# Substitutions in a nanobody against a SmpA / OmlA family protein

The target was a SmpA / OmlA family protein from Cesiribacter andamanensis.

Target sequence: MSMRLLPILMLLLTGCSAEQDIQAWGRQYRQQQDYQSLKQVVARFPAGADTAYLSRLLGDPINMGFDYHYLVDSTGPDGCPVGAVFHISPEGTIDHWWLDQICE

Starting nanobody, numbered sequentially rather than by an antibody scheme: QVQLVESGGGLVQAGGSLRLSCAASGRTFILAVMGWFRQAPGKEREFVAAISLSSGSTYYADSVKGRFTISRDNAKNTVYLQMNSLKPEDTAVYYCAADIVTQIRPGSDFFYDYWGQGTQVTVSS

Here is the predicted structure of the unmutated complex.
């Protein structure tokens, strides 16, 4: 490997941003549907994102119309599913999101 | 990554007041919510109060509404619980708790990842 390629490759690899952290957690959620990855995505979720961004990040939702739900493979203390809820504004952006039990 | 330290516990007579403090240190910028839970001997830990660090919205258990006030000092990453009109049934170990996400109703200890070691509050009759 030439020394000239190493500097260029290192610059490309070090071009990471805070967005790549949420992408890594999103990939883990799509593979494992685990509590930790979903929680980290919710904590990092950017203001102004739309449903297309959300679906690319976490995959196919449980579509409730005005909300997208994403569950994990565990239950909460009341025996309800645990998951994230992403509320969809009339303009199609995510304006409110949280992690909780989803009873009902 | 985040440490929580409570202070301000002690012995107080019924009808008295006490102010608890919780100082957060470490990567405190990741926190979205801080709150207080309490546990009396032989009982399950119960929610007391919480405050959203982004909106400032506050939440209280019914048993403490009107008597307890949660507040924060953003400059010091410190949350306070002002406890007035104390009753013997308020006797418990009080725990500060925090998390990186909020619940829609932030009363379940299941979702809080960070916990202090607790401070004893004893209300004598």
């Amino acid at each position: 490997m030439s020394m000239r390629l190493l500097p260029i490759l290192m610059l490309l690899l070090t071009g990471c941003s805070a967005e790549q952290d949420i992408q890594a957690w999103g990939r883990q959620y799509r593979q494992q549907q685990d509590y930790q990855s979903l929680k980290q995505v919710v904590a990092r979720f950017p203001a102004g994102a739309d449903t297309a961004y959300l679906s690319r990040l976490l995959g196919d939702p449980i579509n409730m119309g005005f909300d997208y739900h994403y569950l994990v493979d565990s239950t909460g203390p009341d025996g309800c599913p645990v998951g994230a809820v992403f509320h969809i504004s009339p303009e199609g952006t995510i304006d409110h999101w949280w992690l909780d039990q989803i009873c009902e | 990554q985040v440490q929580l330290v409570e202070s301000g516990g002690g012995l107080v007579q019924a009808g008295g007041s006490l102010r608890l403090s919780c100082a957060a240190s470490g990567r405190t910028f990741i926190l979205a919510v801080m709150g207080w839970f309490r546990q009396a001997p032989g009982k399950e830990r119960e929610f007391v109060a919480a405050i959203s660090l982004s909106s400032g919205s506050t939440y209280y258990a019914d048993s403490v509404k009107g008597r307890f006030t949660i507040s924060r000092d953003n400059a010091k990453n410190t949350v306070y619980l002002q406890m007035n009109s104390l009753k013997p049934e308020d006797t418990a170990v009080y725990y500060c708790a925090a998390d990186i996400v909020t619940q829609i109703r932030p009363g379940s200890d299941f979702f809080y990842d960070y916990w202090g070691q607790g401070t004893q509050v004893t209300v004598s009759s």

Nothing was measured; every structure and every effect on binding was predicted by a model.

## Step 1: D113Y

When D113Y was introduced into the binder's CDR3 loop, predicted binding weakened sharply. D113 had formed a salt bridge with K39, on a target helix, and a neutral tyrosine could not supply that charge. The variant had no reliable pose, so its contacts were unknown. The starting nanobody remained the working design.

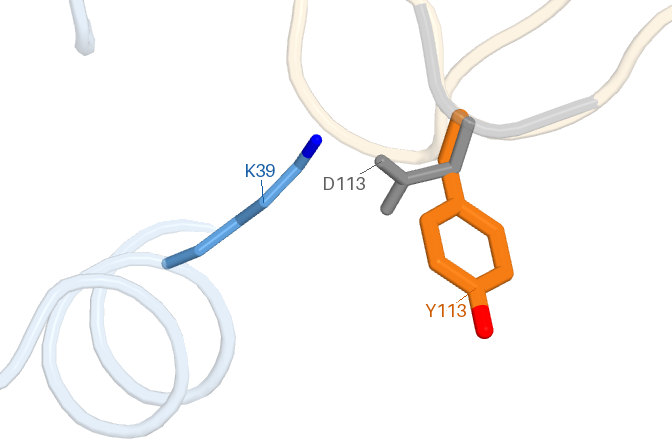
D113Y overlaid on the earlier pose, with the old side chain gray, the new one orange and target K39 blue. Here and below, any dashes link polar atoms that lie close in one sampled model; the text goes by what most predictions agree on, which may be fewer bonds.

## Step 2: F110W

The F110W variant's predicted affinity increased. In CDR3, F110 had rested against target loop residue P77. Tryptophan kept that contact and also reached target Y35, G76 and V82, while binder Q103 gained a hydrogen bond to target D100. The larger ring probably covered this patch more fully. F110W entered the working design.

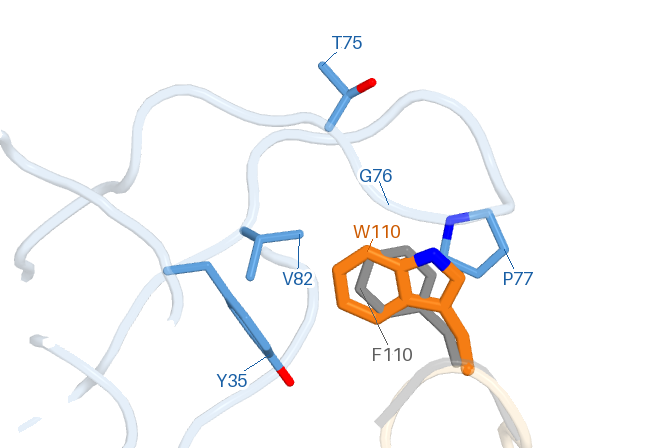
F110W with target Y35, T75, G76, P77 and V82.

## Step 3: Q103R

Set against the working design, the Q103R variant was a far weaker predicted binder. This CDR3 glutamine had both packed against target D100 and hydrogen-bonded to it. Arginine kept only the packing and brought a positive charge close to target K39, which suggested repulsion. It was discarded.

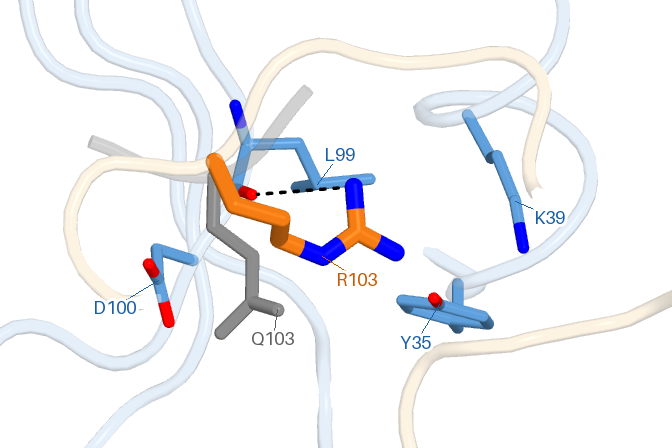
Q103R with target Y35, K39, L99 and D100.

## Step 4: D99W, V101N and I104V

Incorporating D99W, V101N and I104V into CDR3 greatly reduced predicted affinity. Binder D99 had formed a salt bridge with target K39, binder V101 had nestled among target K39, V42, A43 and L99, and binder I104 had lain against target W98. The variant could not be placed with confidence. Losing charge and nonpolar packing was a plausible cause, but no single substitution could be blamed. None was kept.

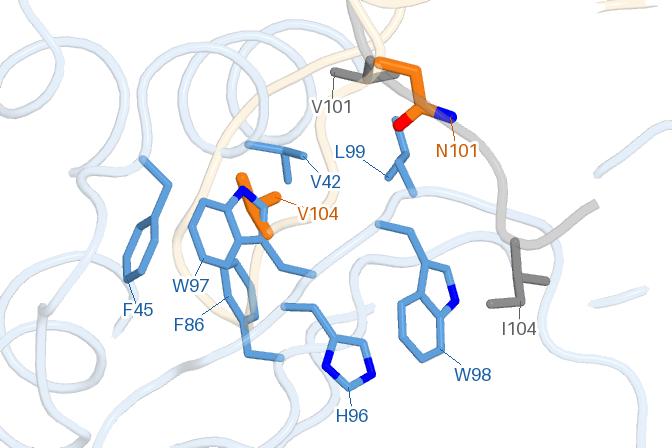
V101N and I104V overlaid on the earlier pose, with target residues including V42, W97, W98 and L99.

## Step 5: R105H

In silico, R105H left affinity about the same. R105, in CDR3, had only grazed target D100. The histidine variant formed a backbone hydrogen bond from this position to that aspartate, and binder I104 packed against it too. These contacts brought no clear benefit, and the working design kept R105.

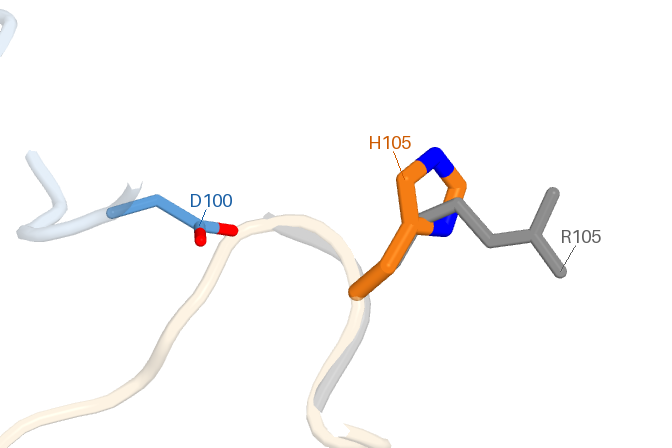
R105H with target D100.

## Step 6: I104K

With I104K introduced, predicted binding improved. Like isoleucine, lysine lay against W98 on a target strand and made a backbone hydrogen bond to target D100, so the contacts did not explain the gain. Its methylene chain may have preserved the packing while its charge complemented the nearby aspartate. I104K joined F110W in the working design.

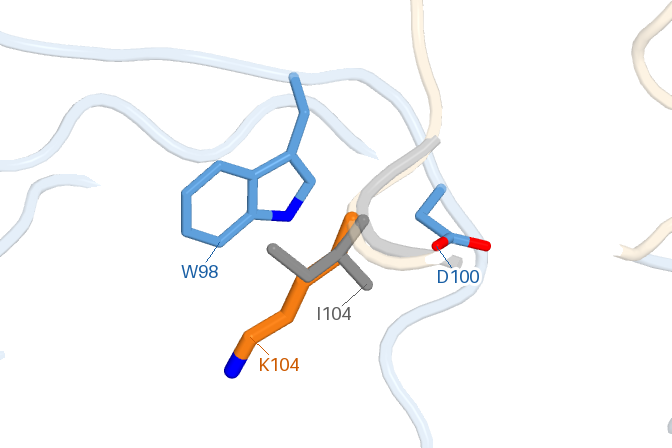
I104K with target W98 and D100.

## Step 7: D99T, S108Q and F111L

The computed affinity of the variant carrying D99T, S108Q and F111L, all in CDR3, fell steeply. The binder adopted a different pose, with T99 lacking the salt bridge to target K39 and Q108 losing serine's faint contact with target P77. Binder F111 had packed against target V82, L99, D100 and Q101, whereas leucine only brushed target Y35 and K39. The individual effects could not be separated, and the set was dropped.

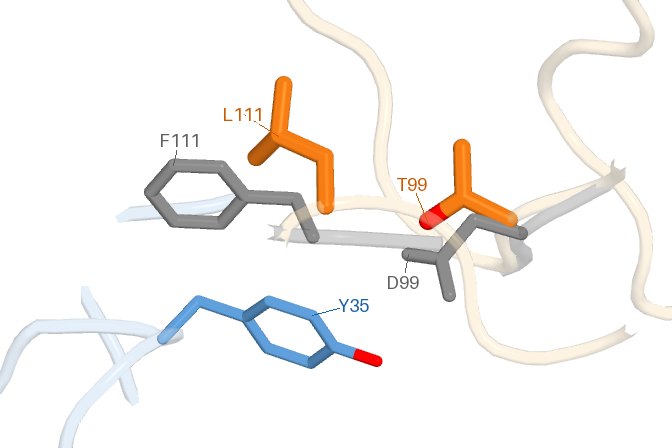
F111L and D99T with target Y35, the old binder overlaid on the new pose.

## Step 8: Q103R

Compared with the working design, which now carried K104, the Q103R variant was again predicted to bind far more weakly. Glutamine had packed against target D100. Arginine hydrogen-bonded to target Y35 and the backbone of target L99, but still sat near the positive target K39. Binder W110 also lost its packing with target Y35, and binder F111 its backbone hydrogen bond to target K39. Repulsion and disturbed neighbours apparently outweighed the new bonds, so Q103 stayed.

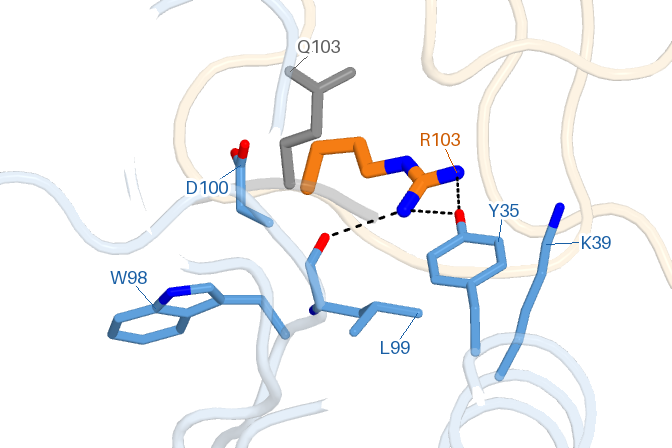
Q103R with target Y35, K39, W98, L99 and D100.

## Step 9: D113Y

Incorporating D113Y into the current working design sharply reduced modelled affinity. This time the binder settled in a different pose, with tyrosine against target K39, V42 and L99. That packing seemed a poor exchange for the salt bridge to target K39, consistent with step 1. D113 was retained.

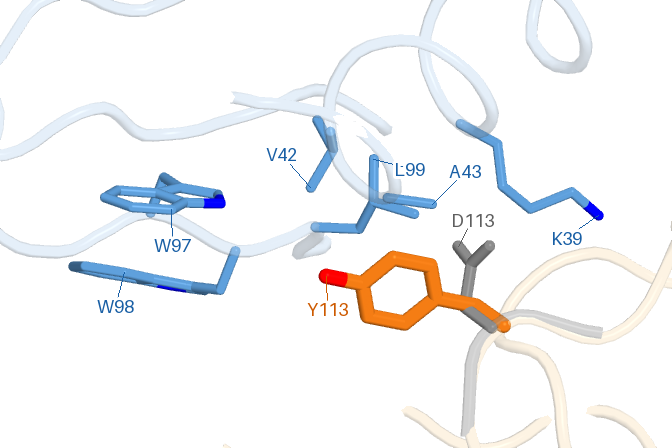
D113Y with target residues including K39, V42 and L99, the old binder overlaid on the new pose.

## Step 10: F111Y

In silico, F111Y lowered affinity greatly. Tyrosine kept the backbone hydrogen bond to target K39 and the packing against target D100, and added hydrogen bonds to that aspartate and the backbone of target Q101. However, it lost phenylalanine's packing with target V82, L99 and Q101. Accommodating the hydroxyl may have pulled the rigid ring out of place. The substitution was rejected.

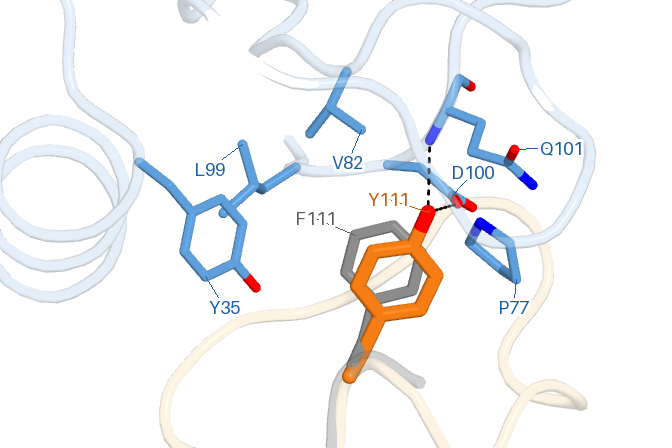
F111Y with target Y35, P77, V82, L99, D100 and Q101.

## Step 11: V101E

When V101E was introduced, predicted binding became much weaker. Valine had fitted among target K39, V42, A43 and L99, but glutamate held on only to V42. Despite new contacts elsewhere, the backbone hydrogen bonds from binder T102 to target L99 and from binder K104 to target D100 disappeared. A charge in this largely nonpolar spot probably pried the loop from the target strand. V101 stayed.

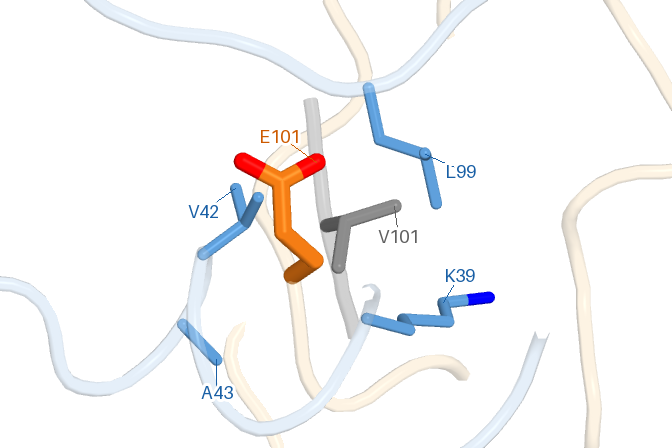
V101E with target K39, V42, A43 and L99.

## Step 12: R27A

The R27A variant's predicted affinity was essentially maintained. This CDR1 position had no lasting contact with the target as either arginine or alanine, which likely explained why shortening it mattered so little. The working design was unchanged.

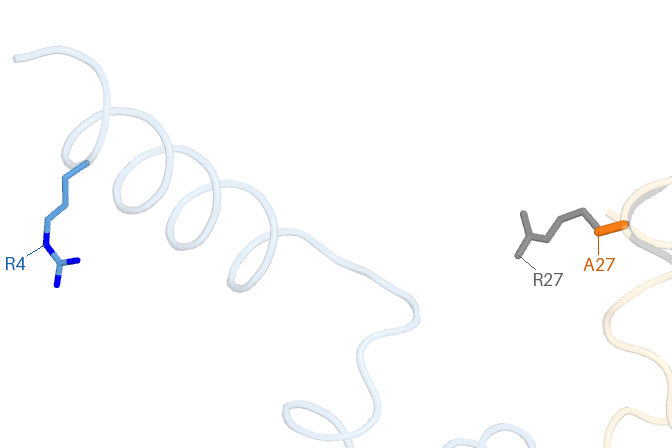
R27A with target R4.

## Step 13: R105Q, F111I and D113S

Set against the working design, the variant with R105Q, F111I and D113S was a much weaker predicted binder. The pose shifted, although binder position 105 still just skimmed target D100. Binder I111 kept the backbone hydrogen bond to target K39 but none of the ring's packing, and binder S113 offered that lysine a hydrogen bond in place of a salt bridge. Either loss could have contributed. Nothing was carried forward.

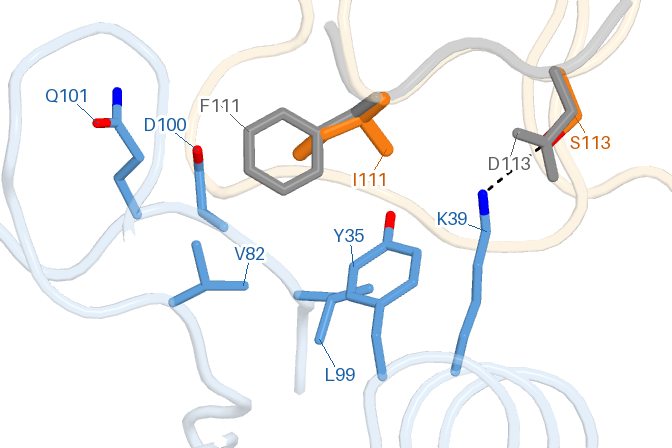
F111I and D113S with target Y35, K39, V82, L99, D100 and Q101.

## Step 14: R27Q

Incorporating R27Q did not appreciably alter computed affinity. Like arginine and alanine, glutamine made no persistent contact with the target, again suggesting that this position lay outside the interface. The working design kept R27.

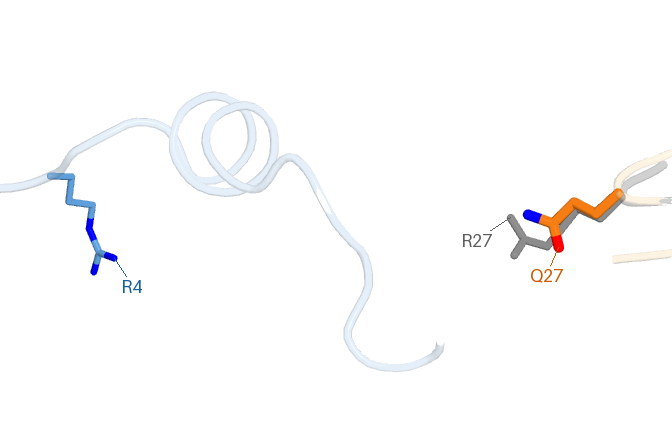
R27Q with target R4.

## Step 15: D99W, V101Y and R105T

In silico, D99W, V101Y and R105T together lowered affinity by a wide margin. No dependable pose emerged, so only the old contacts offered clues. Tryptophan removed a charge that had paired with target K39, and tyrosine may have crowded valine's place beside target V42, A43 and L99. Binder R105 had hardly engaged the target. The cause remained unresolved, and all were discarded.

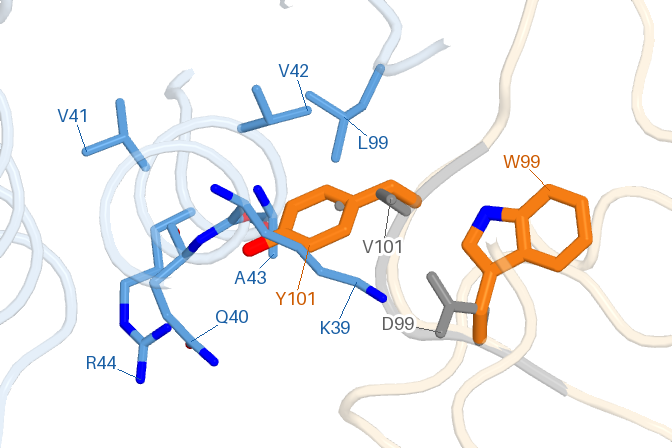
V101Y and D99W overlaid on the earlier pose, with target residues including K39, V42, A43 and L99.

## Step 16: T102P, R105S and F111Q

With T102P, R105S and F111Q introduced into CDR3, predicted binding improved. Binder P102 preserved the main-chain hydrogen bond with target L99 and added packing against target W98; its ring may also have stiffened the loop. Binder S105 made a backbone hydrogen bond to target D100, as histidine had done without clear benefit.

Binder Q111 gave up phenylalanine's packing but kept the backbone hydrogen bond to target K39. It lay against target Y35 and hydrogen-bonded to that residue and to the backbone of target L99. Meanwhile, binder W110 left target G76 and gained target D100 and Q101, perhaps covering surface that phenylalanine had vacated. No substitution could be credited alone, and all three entered the working design.

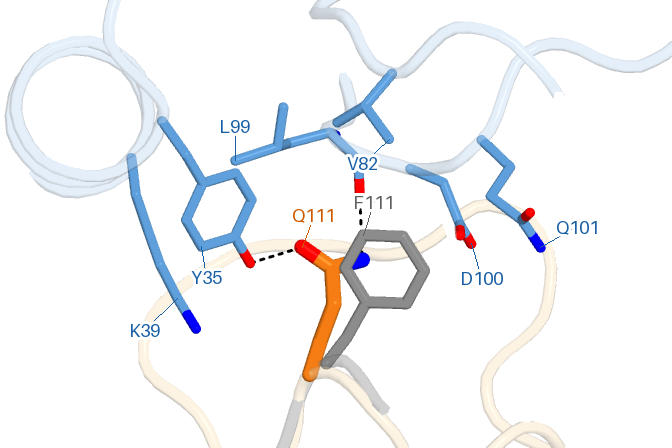
F111Q with target Y35, K39, V82, L99, D100 and Q101.

## Step 17: P102F

The P102F variant's predicted affinity decreased sharply. Proline had lain against target W98 and paired its backbone with target L99, while phenylalanine found no stable contact. Binder V101 also lost target L99, binder K104 its backbone hydrogen bond to target D100, and binder Q111 its packing with target Y35. The bulky ring probably did not fit where threonine and proline had. P102 was kept.

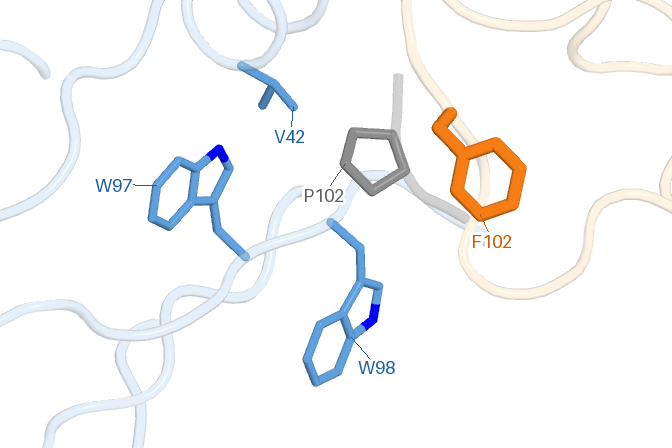
P102F with target V42, W97 and W98.

## Step 18: D99E, S105N and D113Y

Beside the working design, the variant with D99E, S105N and D113Y was a far weaker predicted binder. The replaced aspartates had formed salt bridges with target K39, and the serine a backbone hydrogen bond to target D100. Without a trustworthy pose, the new contacts were unknown. D113Y had been damaging alone and might have sufficed here, leaving the effects of the others uncertain. None was adopted.

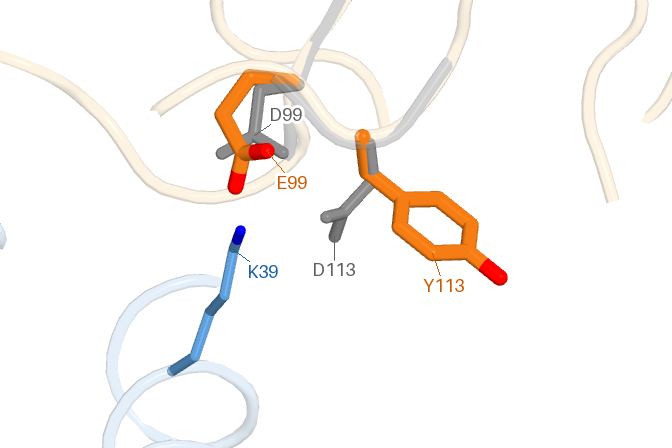
D113Y and D99E overlaid on the earlier pose, with target K39.

## The final design

The best design came from step 16 and carried T102P, I104K, R105S, F110W and F111Q. It was predicted to bind far better than the starting nanobody, through a confidently modelled interface.

Final sequence: QVQLVESGGGLVQAGGSLRLSCAASGRTFILAVMGWFRQAPGKEREFVAAISLSSGSTYYADSVKGRFTISRDNAKNTVYLQMNSLKPEDTAVYYCAADIVPQKSPGSDWQYDYWGQGTQVTVSS

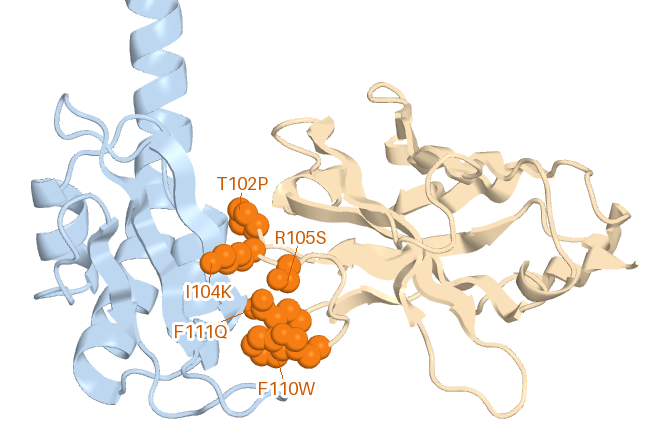
The final complex, with the target pale blue, the binder pale orange and the side chains that differ from the start as orange spheres.

## What this target wants from a binder

The predictions favored a CDR3 that gripped the target's helix around K39 and ran along its strand from W98 to D100. Aspartates at binder positions 99 and 113 complemented that lysine, although only 113 was tested alone. Beside them, binder I100 and a compact, nonpolar V101 packed against the helix.

Along the strand, the predictions favored preserving the backbone hydrogen bonds, with a compact residue such as proline at binder position 102 and lysine at 104, both against target W98. Tryptophan at binder position 110 gave broad coverage of target Y35, P77 and V82. Binder position 111 accommodated phenylalanine, or glutamine in the company of P102 and S105. Single substitutions at binder positions 27 and 105 made little difference.

The predictions disfavored tyrosine at binder positions 111 and 113, glutamate at 101, a bulky ring at 102, and arginine at 103, close to target K39. New hydrogen bonds were no guarantee of better predicted binding when they came with lost packing or neighbouring like charges.